A methionine on a surface helix gives this site its character: an oily side chain that a binder can cover, with acidic residues nearby that invite positive charge. The target is a Rho-binding antiterminator from Bacteroidota, and the sequence shown may be one domain of it.

Target sequence: MKREPYHPISCDFHSELELLAMRGTACEIVYLDEKDQTRTITDQIADLYTRRKEEFLLLRNGLTIRLDRLVSVNGMALKNYC

The binder is a 72-residue helical miniprotein. In each round, one or more substitutions were made to the best design so far, called the parent. A variant replaced the parent only if it ranked higher. Both the structures and the outcomes here are computed, not measured, so whether any of these designs really binds is unknown.

Starting binder sequence: GLTAEERRFLAMGRYVAQDNPRLRRFVDEFAALSAEERRRRGAARAERALERLMRFDPRARERYRAFIARHQ

Modelled complex:
Amino acid sequence: MKREPYHPISCDFHSELELLAMRGTACEIVYLDEKDQTRTITDQIADLYTRRKEEFLLLRNGLTIRLDRLVSVNGMALKNYC
Amino acid sequence: GLTAEERRFLAMGRYVAQDNPRLRRFVDEFAALSAEERRRRGAARAERALERLMRFDPRARERYRAFIARHQ
Repeated sequence: MKREPYHPISCDFHSELELLAMRGTACEIVYLDEKDQTRTITDQIADLYTRRKEEFLLLRNGLTIRLDRLVSVNGMALKNYC
Repeated sequence: GLTAEERRFLAMGRYVAQDNPRLRRFVDEFAALSAEERRRRGAARAERALERLMRFDPRARERYRAFIARHQ
């Protein structure tokens, strides 16, 4: 279906995600799904990766989330990072 | 107990991150893990994560390339 252009997230927020992934602790992740519906899941971040100049979060349950679709992680809202 | 792979990652990471607190924080957090946690996370995975973080800092990327070239 239609995809929004990818807009890179802030380097500070990306760095926090990498630290969470390294620690392996479960995170509360709020994101927008492909229908623009807000979803919440608690899981460990398994990895981060880049594909075709877009960045993704991989959760241990297998879900992938494009980083610019994240709303907050552990209550840290992406909009508060520049 | 550090493995050879972990010592290499830390040496590379400290050199690469010398002027970037964000990168240094990541490297220091890896160093602070227990031996079991470092083995589970893996130095190779940590290097890939650091490489992703370097994209925000051209000097760090340049240092990484120099480190790789010197230690081939």

Binder helix 2 lay along the target helix that runs from C11 to R23. Its R22 and R25 paired with the target's D12 and E16, while F26, E29 and F30 covered L19 and M22. Binder helix 4 supplied R52, which paired with the target's E18 and D47, and R55, which paired with E55.

## Round 1: F26→V and R52→K

This double substitution was a much poorer predicted binder, and the parent stayed. In the parent, F26 on helix 2 packed against the target's E18, L19 and M22. R52 on helix 4 formed salt bridges with E18 and D47, and its side chain hydrogen-bonded to the backbone of L48. The variant had no reliably predicted pose, so its new contacts can't be read. Valine is smaller than phenylalanine and probably covered less of the oily patch, but the two changes can't be separated.

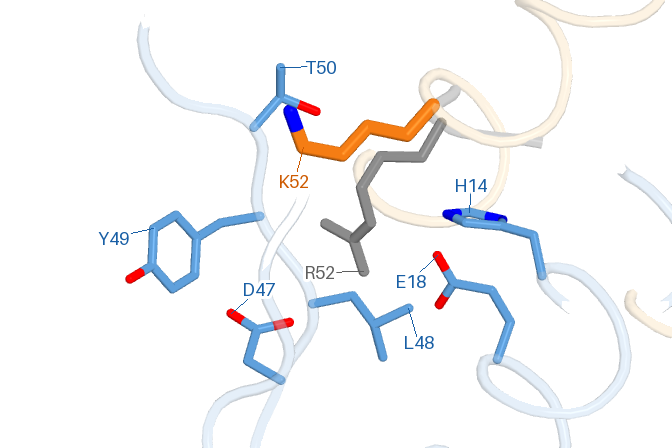
R52→K laid onto the parent's pose, near target residues E18, D47 and L48, with the old side chain in gray, the new one in orange and the target's residues in blue. Here and below, any dashes link polar atoms that lie close in one sampled model; the text follows the consensus of the predictions, so the two can differ.

## Round 2: E29→D

By the score, this variant was inferior to the parent, which was kept. E29 on helix 2 packed on the target's L19 and M22 and formed a salt bridge with R23. Aspartate keeps the negative charge but is shorter, so it may have covered L19 and M22 less well. The model did not settle on a dependable placement that would show this directly.

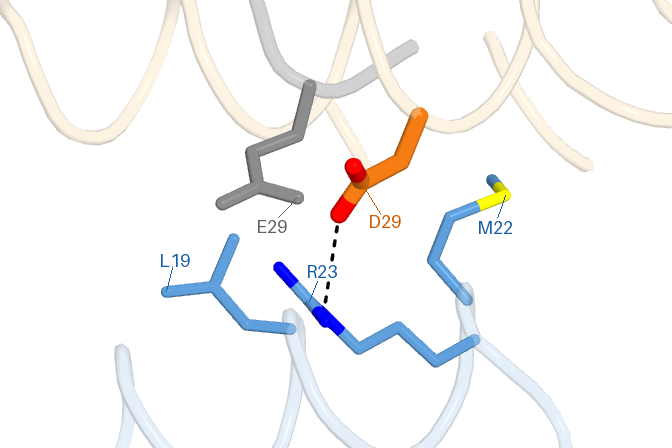
E29→D beside target residues L19, M22 and R23.

## Round 3: R55→L

Predicted binding was reduced, and the parent carried forward. R55 on helix 4 made a salt bridge with the target's E55. Leucine has no charge to offer that glutamate, which is the likely reason for the loss, although the variant's own pose was too uncertain to confirm it.

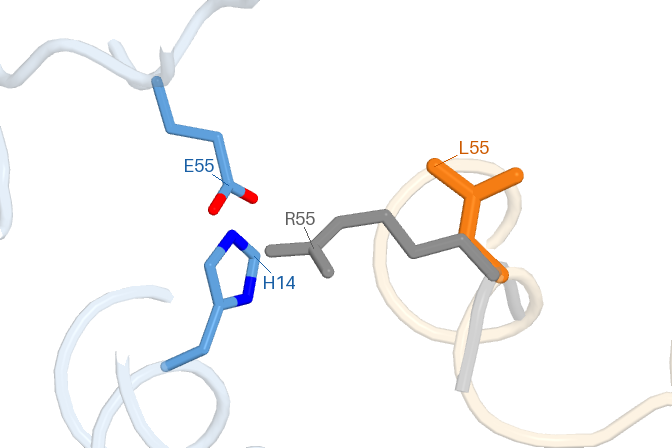
R55→L beside target residues H14 and E55.

## Round 4: R41→D, R45→Y and F56→Y

The triple substitution was a poorer predicted binder, so the parent was retained. R41, in a loop, had packed on the target's M22. R45 on helix 4 made only light contact with A46 and D47, and F56, in another loop, packed on C11. Aspartate is short and charged, a doubtful partner for M22, but nothing here isolates its effect from the other two changes. The predicted pose was again unreliable.

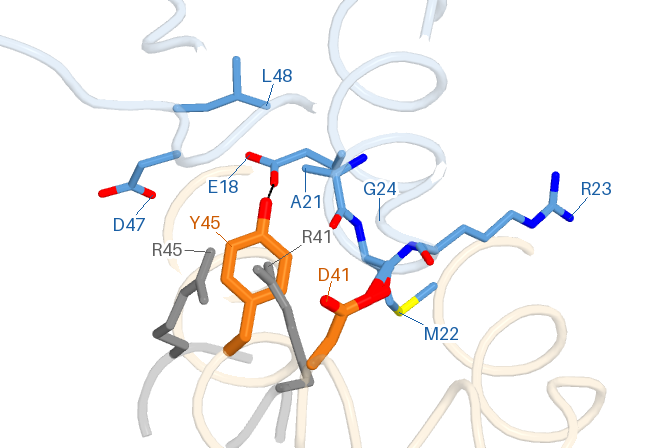
R41→D and R45→Y, with target residues A21, M22 and D47 among those drawn.

## Round 5: L33→K

Predicted binding was much reduced, and the parent remained in place. L33 sits in the loop after helix 2, where it only grazed the target's M22. Lysine puts a charge beside that oily side chain, which may explain part of the drop. The size of the drop is harder to account for from such a slight contact, and the variant's pose was not trustworthy enough to help.

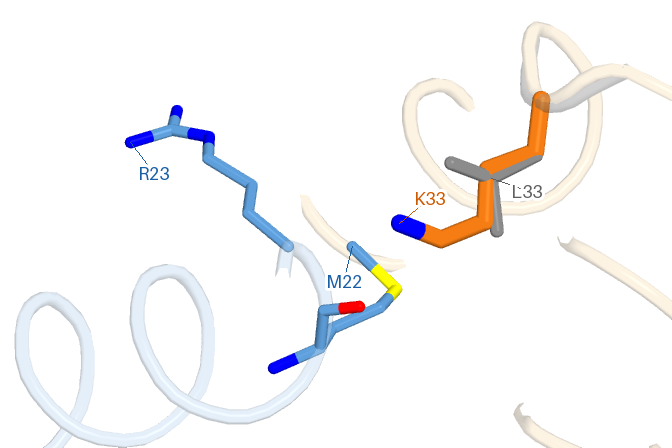
L33→K laid onto the parent's pose, near target residues M22 and R23.

## Round 6: R25→E, F26→M and L33→F

This variant was far inferior by the score, and the parent held its place. R25 on helix 2 had paired with the target's E16 and packed on L19, though it also sat near R23, another positive charge. F26 covered E18, L19 and M22, and L33 skimmed M22. Glutamate at position 25 would face E16 with a like charge, a plausible source of trouble. How much the other two substitutions mattered is unknown, and no firm pose emerged.

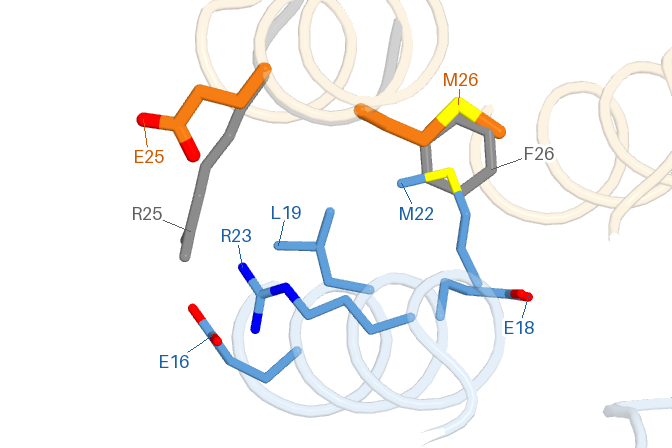
R25→E and F26→M laid onto the parent's pose, near target residues E16, L19 and M22.

## Round 7: R22→Y

The single substitution made a much poorer predicted binder, leaving the parent unchanged. R22, on helix 2, packed on the target's C11, D12 and S15 and formed a salt bridge with D12. Tyrosine brings an aromatic ring but no positive charge, so the lost pairing with D12 probably counted. The new side chain's contacts could not be assigned with confidence.

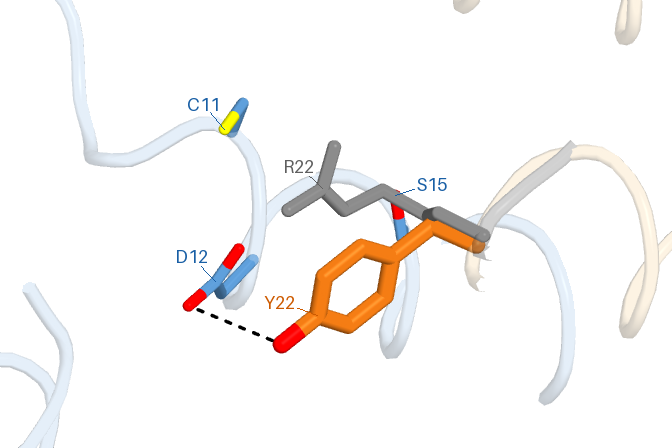
R22→Y beside target residues C11, D12 and S15.

## Round 8: R52→N and F56→T

Predicted binding was reduced, and the parent was not replaced. R52 had paired with the target's E18 and D47 and hydrogen-bonded to the backbone of L48, while F56 packed on C11. Asparagine is shorter and neutral, so it can't form those salt bridges. Threonine is also much smaller than phenylalanine, and the blame can't be divided between them. The modelled complex was too uncertain to show what replaced the old contacts.

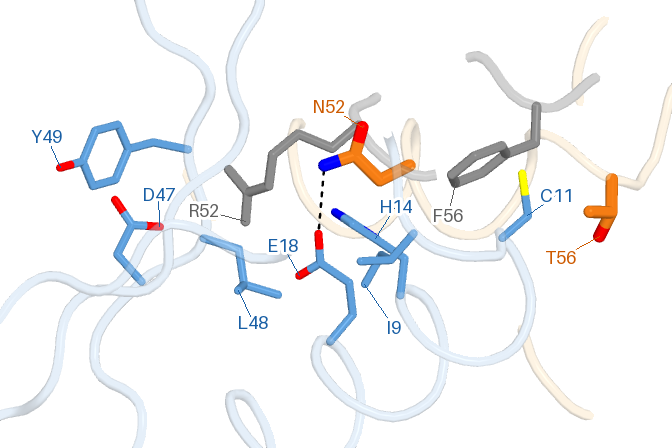
R52→N and F56→T, with target residues C11, E18, D47 and L48 among those drawn.

## Round 9: R25→Y

This variant was far inferior by the score, so the parent went forward again. R25 paired with the target's E16, packed on L19 and lay close to the like-charged R23. Tyrosine eases that repulsion but also gives up the charge that answered E16, and the second effect seems to have outweighed the first. The prediction gave no dependable view of the new contacts.

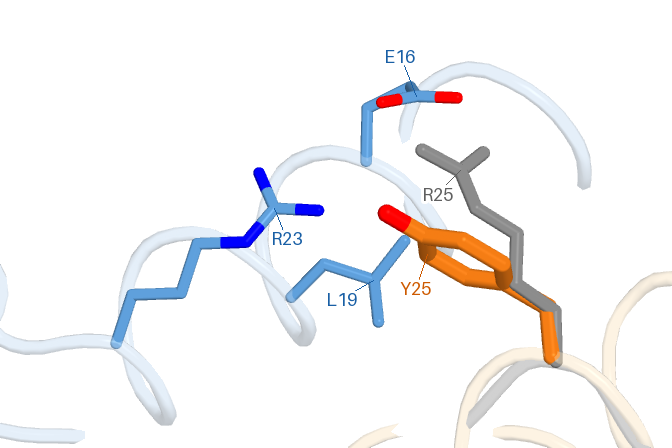
R25→Y laid onto the parent's pose, near target residues E16, L19 and R23.

## Round 10: R25→K and R55→E

The pair gave a much poorer predicted binder, and the parent was kept. Lysine at position 25 preserved the positive charge that had faced the target's E16. Glutamate at position 55 reversed the charge that had paired with the target's E55, setting two negatives near each other. That reversal is a reasonable suspect, but the lysine can't be cleared, since both changes came together and the pose was unresolved.

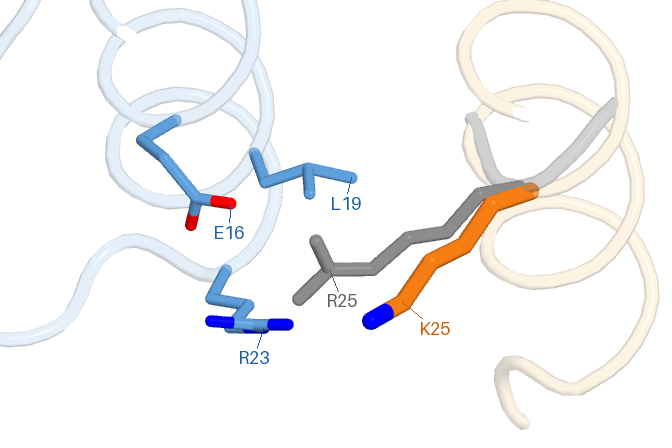
R25→K laid onto the parent's pose, near target residues E16, L19 and R23.

## Round 11: F26→L, R48→A and R52→E

Predicted binding fell sharply, and the parent stood. F26 had covered the target's E18, L19 and M22, and R52 had bridged E18 and D47. R48, on helix 4, had no steady contact with the target. Glutamate at position 52 would meet those two acids with a like charge, which probably hurt. The share owed to leucine or alanine is unclear, and the variant could not be placed reliably.

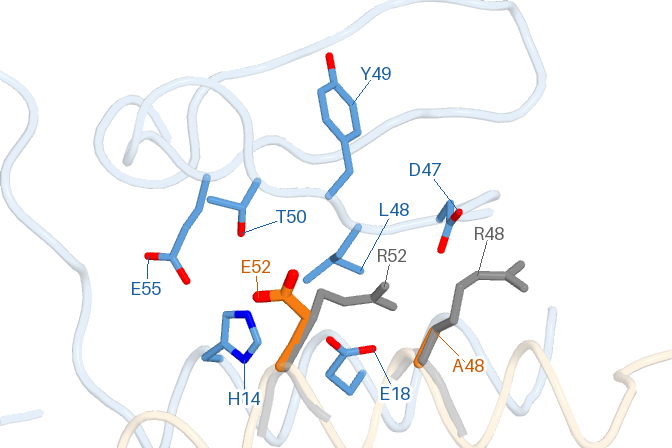
R48→A and R52→E laid onto the parent's pose, with target residues E18, D47 and L48 among those drawn.

## Round 12: R52→E and F56→K

The variant was a poorer predicted binder, and the parent was unchanged. Position 52 again exchanged a positive side chain for a negative one opposite the target's E18 and D47, and repulsion is again the likely problem. At position 56, lysine replaced the phenylalanine that had packed on C11. Its separate effect is unknown, and the predicted pose was too weakly supported to reveal it.

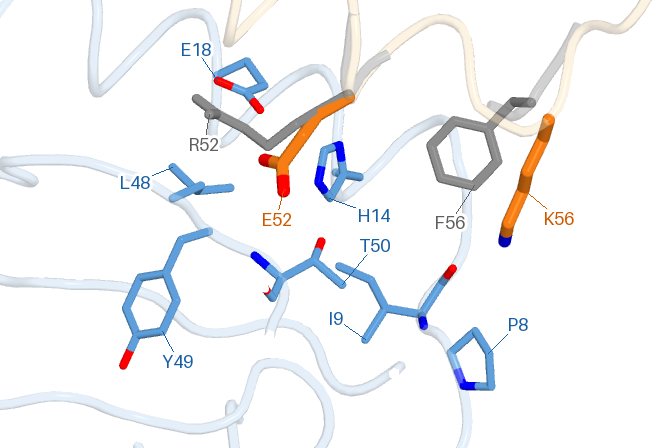
R52→E and F56→K laid onto the parent's pose, with target residues E18, L48 and Y49 among those drawn.

## Round 13: R41→F

This single substitution was a much better predicted binder and became the new parent. The loop residue packed on the target's M22 both before and after. An uncharged aromatic ring probably suits that oily methionine better than arginine does. Elsewhere, the binder's R55 gained a hydrogen bond to H14, while R52 lost its salt bridge with D47 and kept its place beside E18.

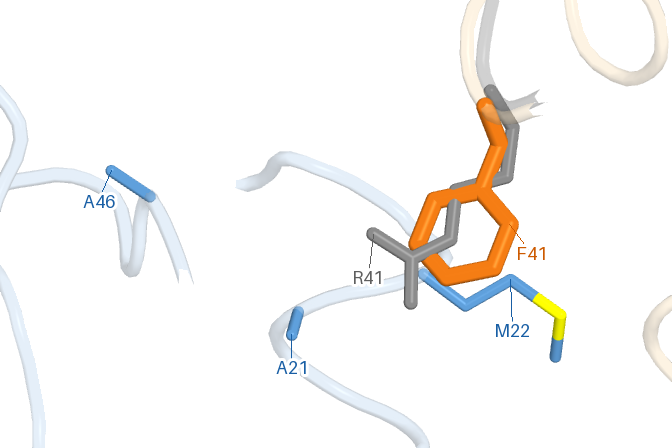
R41→F beside target residues A21, M22 and A46.

## Round 14: R22→Y, F26→S and A49→K

Predicted binding was much reduced, so the design carrying F41 remained the parent. R22 had paired with the target's D12, F26 had covered L19 and M22, and A49 on helix 4 had brushed E18. R22→Y had already been harmful by itself in an earlier parent. Serine, small and polar, would also leave much of the oily patch uncovered. The contribution of K49 can't be told, and the pose was not confidently modelled.

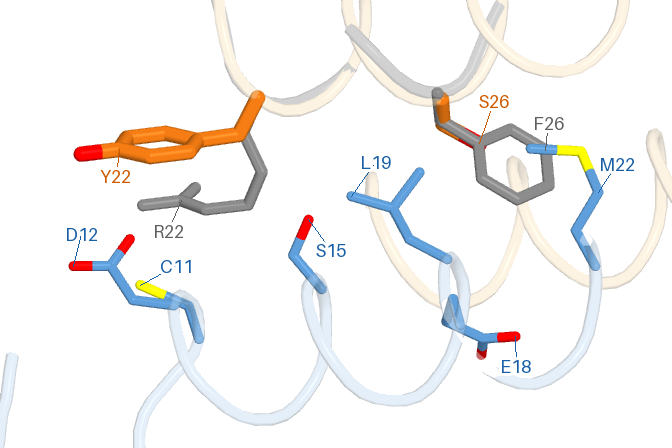
R22→Y and F26→S laid onto the parent's pose, with target residues C11, D12, L19 and M22 among those drawn.

## Round 15: F41→Y and R45→Q

The double substitution was superior by the score and became the parent. Y41 kept the packing on the target's M22 and added A21. Q45 kept the side-chain hydrogen bond to the backbone of A46 and gained one to D47. The binder's R48 and R52 also formed salt bridges with D47. These added polar contacts may explain the gain, but the two substitutions were not tested apart.

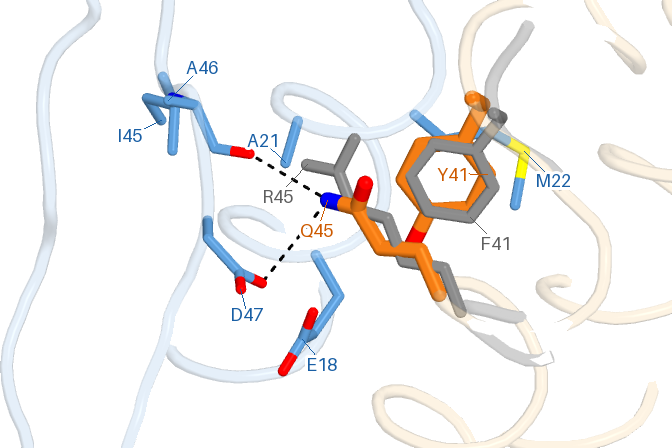
F41→Y and R45→Q, with target residues A21, M22, A46 and D47 among those drawn.

## Round 16: E29→V, A32→R and F56→H

Predicted binding improved, and this variant replaced its parent. V29 still packed on the target's L19 and M22 but gave up the salt bridge with R23. R32, on helix 2, had no steady target contact, as was true of A32. H56 kept C11 but lost the parent's contact with H14. The binder's R25 was also no longer crowded against R23. An oily valine may suit L19 and M22, though the contacts don't show which substitution brought the gain.

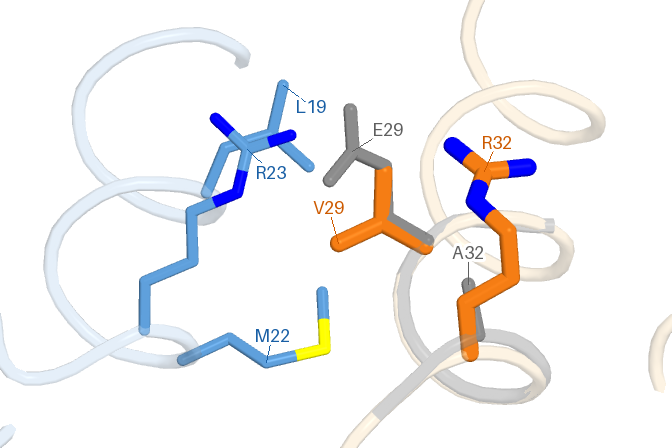
E29→V and A32→R, near target residues L19, M22 and R23.

## The best design

The variant from round 16 was the best overall, a much better predicted binder than the starting design, with a confidently predicted interface.

Final binder sequence: GLTAEERRFLAMGRYVAQDNPRLRRFVDVFARLSAEERRRYGAAQAERALERLMRHDPRARERYRAFIARHQ

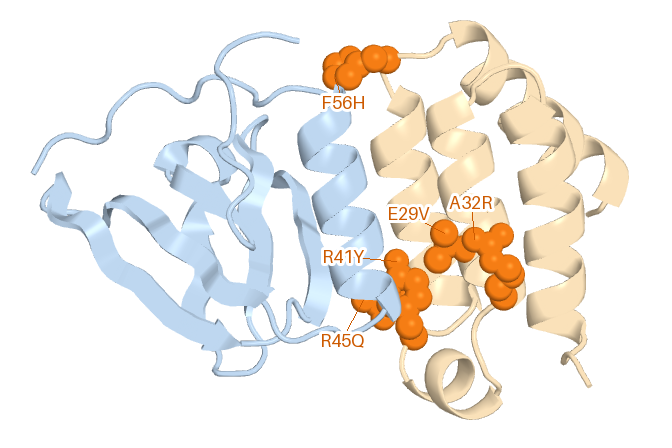
The whole final complex, with the target in pale blue, the binder in pale orange and the side chains that differ from the start as orange spheres.

## What this target wants from a binder

The predictions favor an oily, partly aromatic cover over the target's L19 and M22. In the final design, F26, V29, F30, L33 and Y41 provide it. Position 41 has the clearest support, because phenylalanine beat arginine there on its own; the later tyrosine came with Q45. Every replacement tried for F26 lost, but always in company. Valine at 29 is promising but not isolated, and aspartate there did worse alone. Lysine at 33 is best avoided.

Around that patch, the predictions favor arginines facing the target's acids: R22 for D12, R25 for E16, R52 for E18 and D47, and R55 for E55. Tyrosine at 22 or 25 and leucine at 55 each did worse alone. All replacements at 52 lost, including lysine, though each had a partner substitution. Negative side chains at 25, 52 and 55 look especially unwise, because they would face acids.

Q45 and R48 add contacts to D47, but their separate value is untested. Position 56, beside C11, remains open: histidine appeared in a winning combination, while tyrosine, threonine and lysine appeared only in losing ones.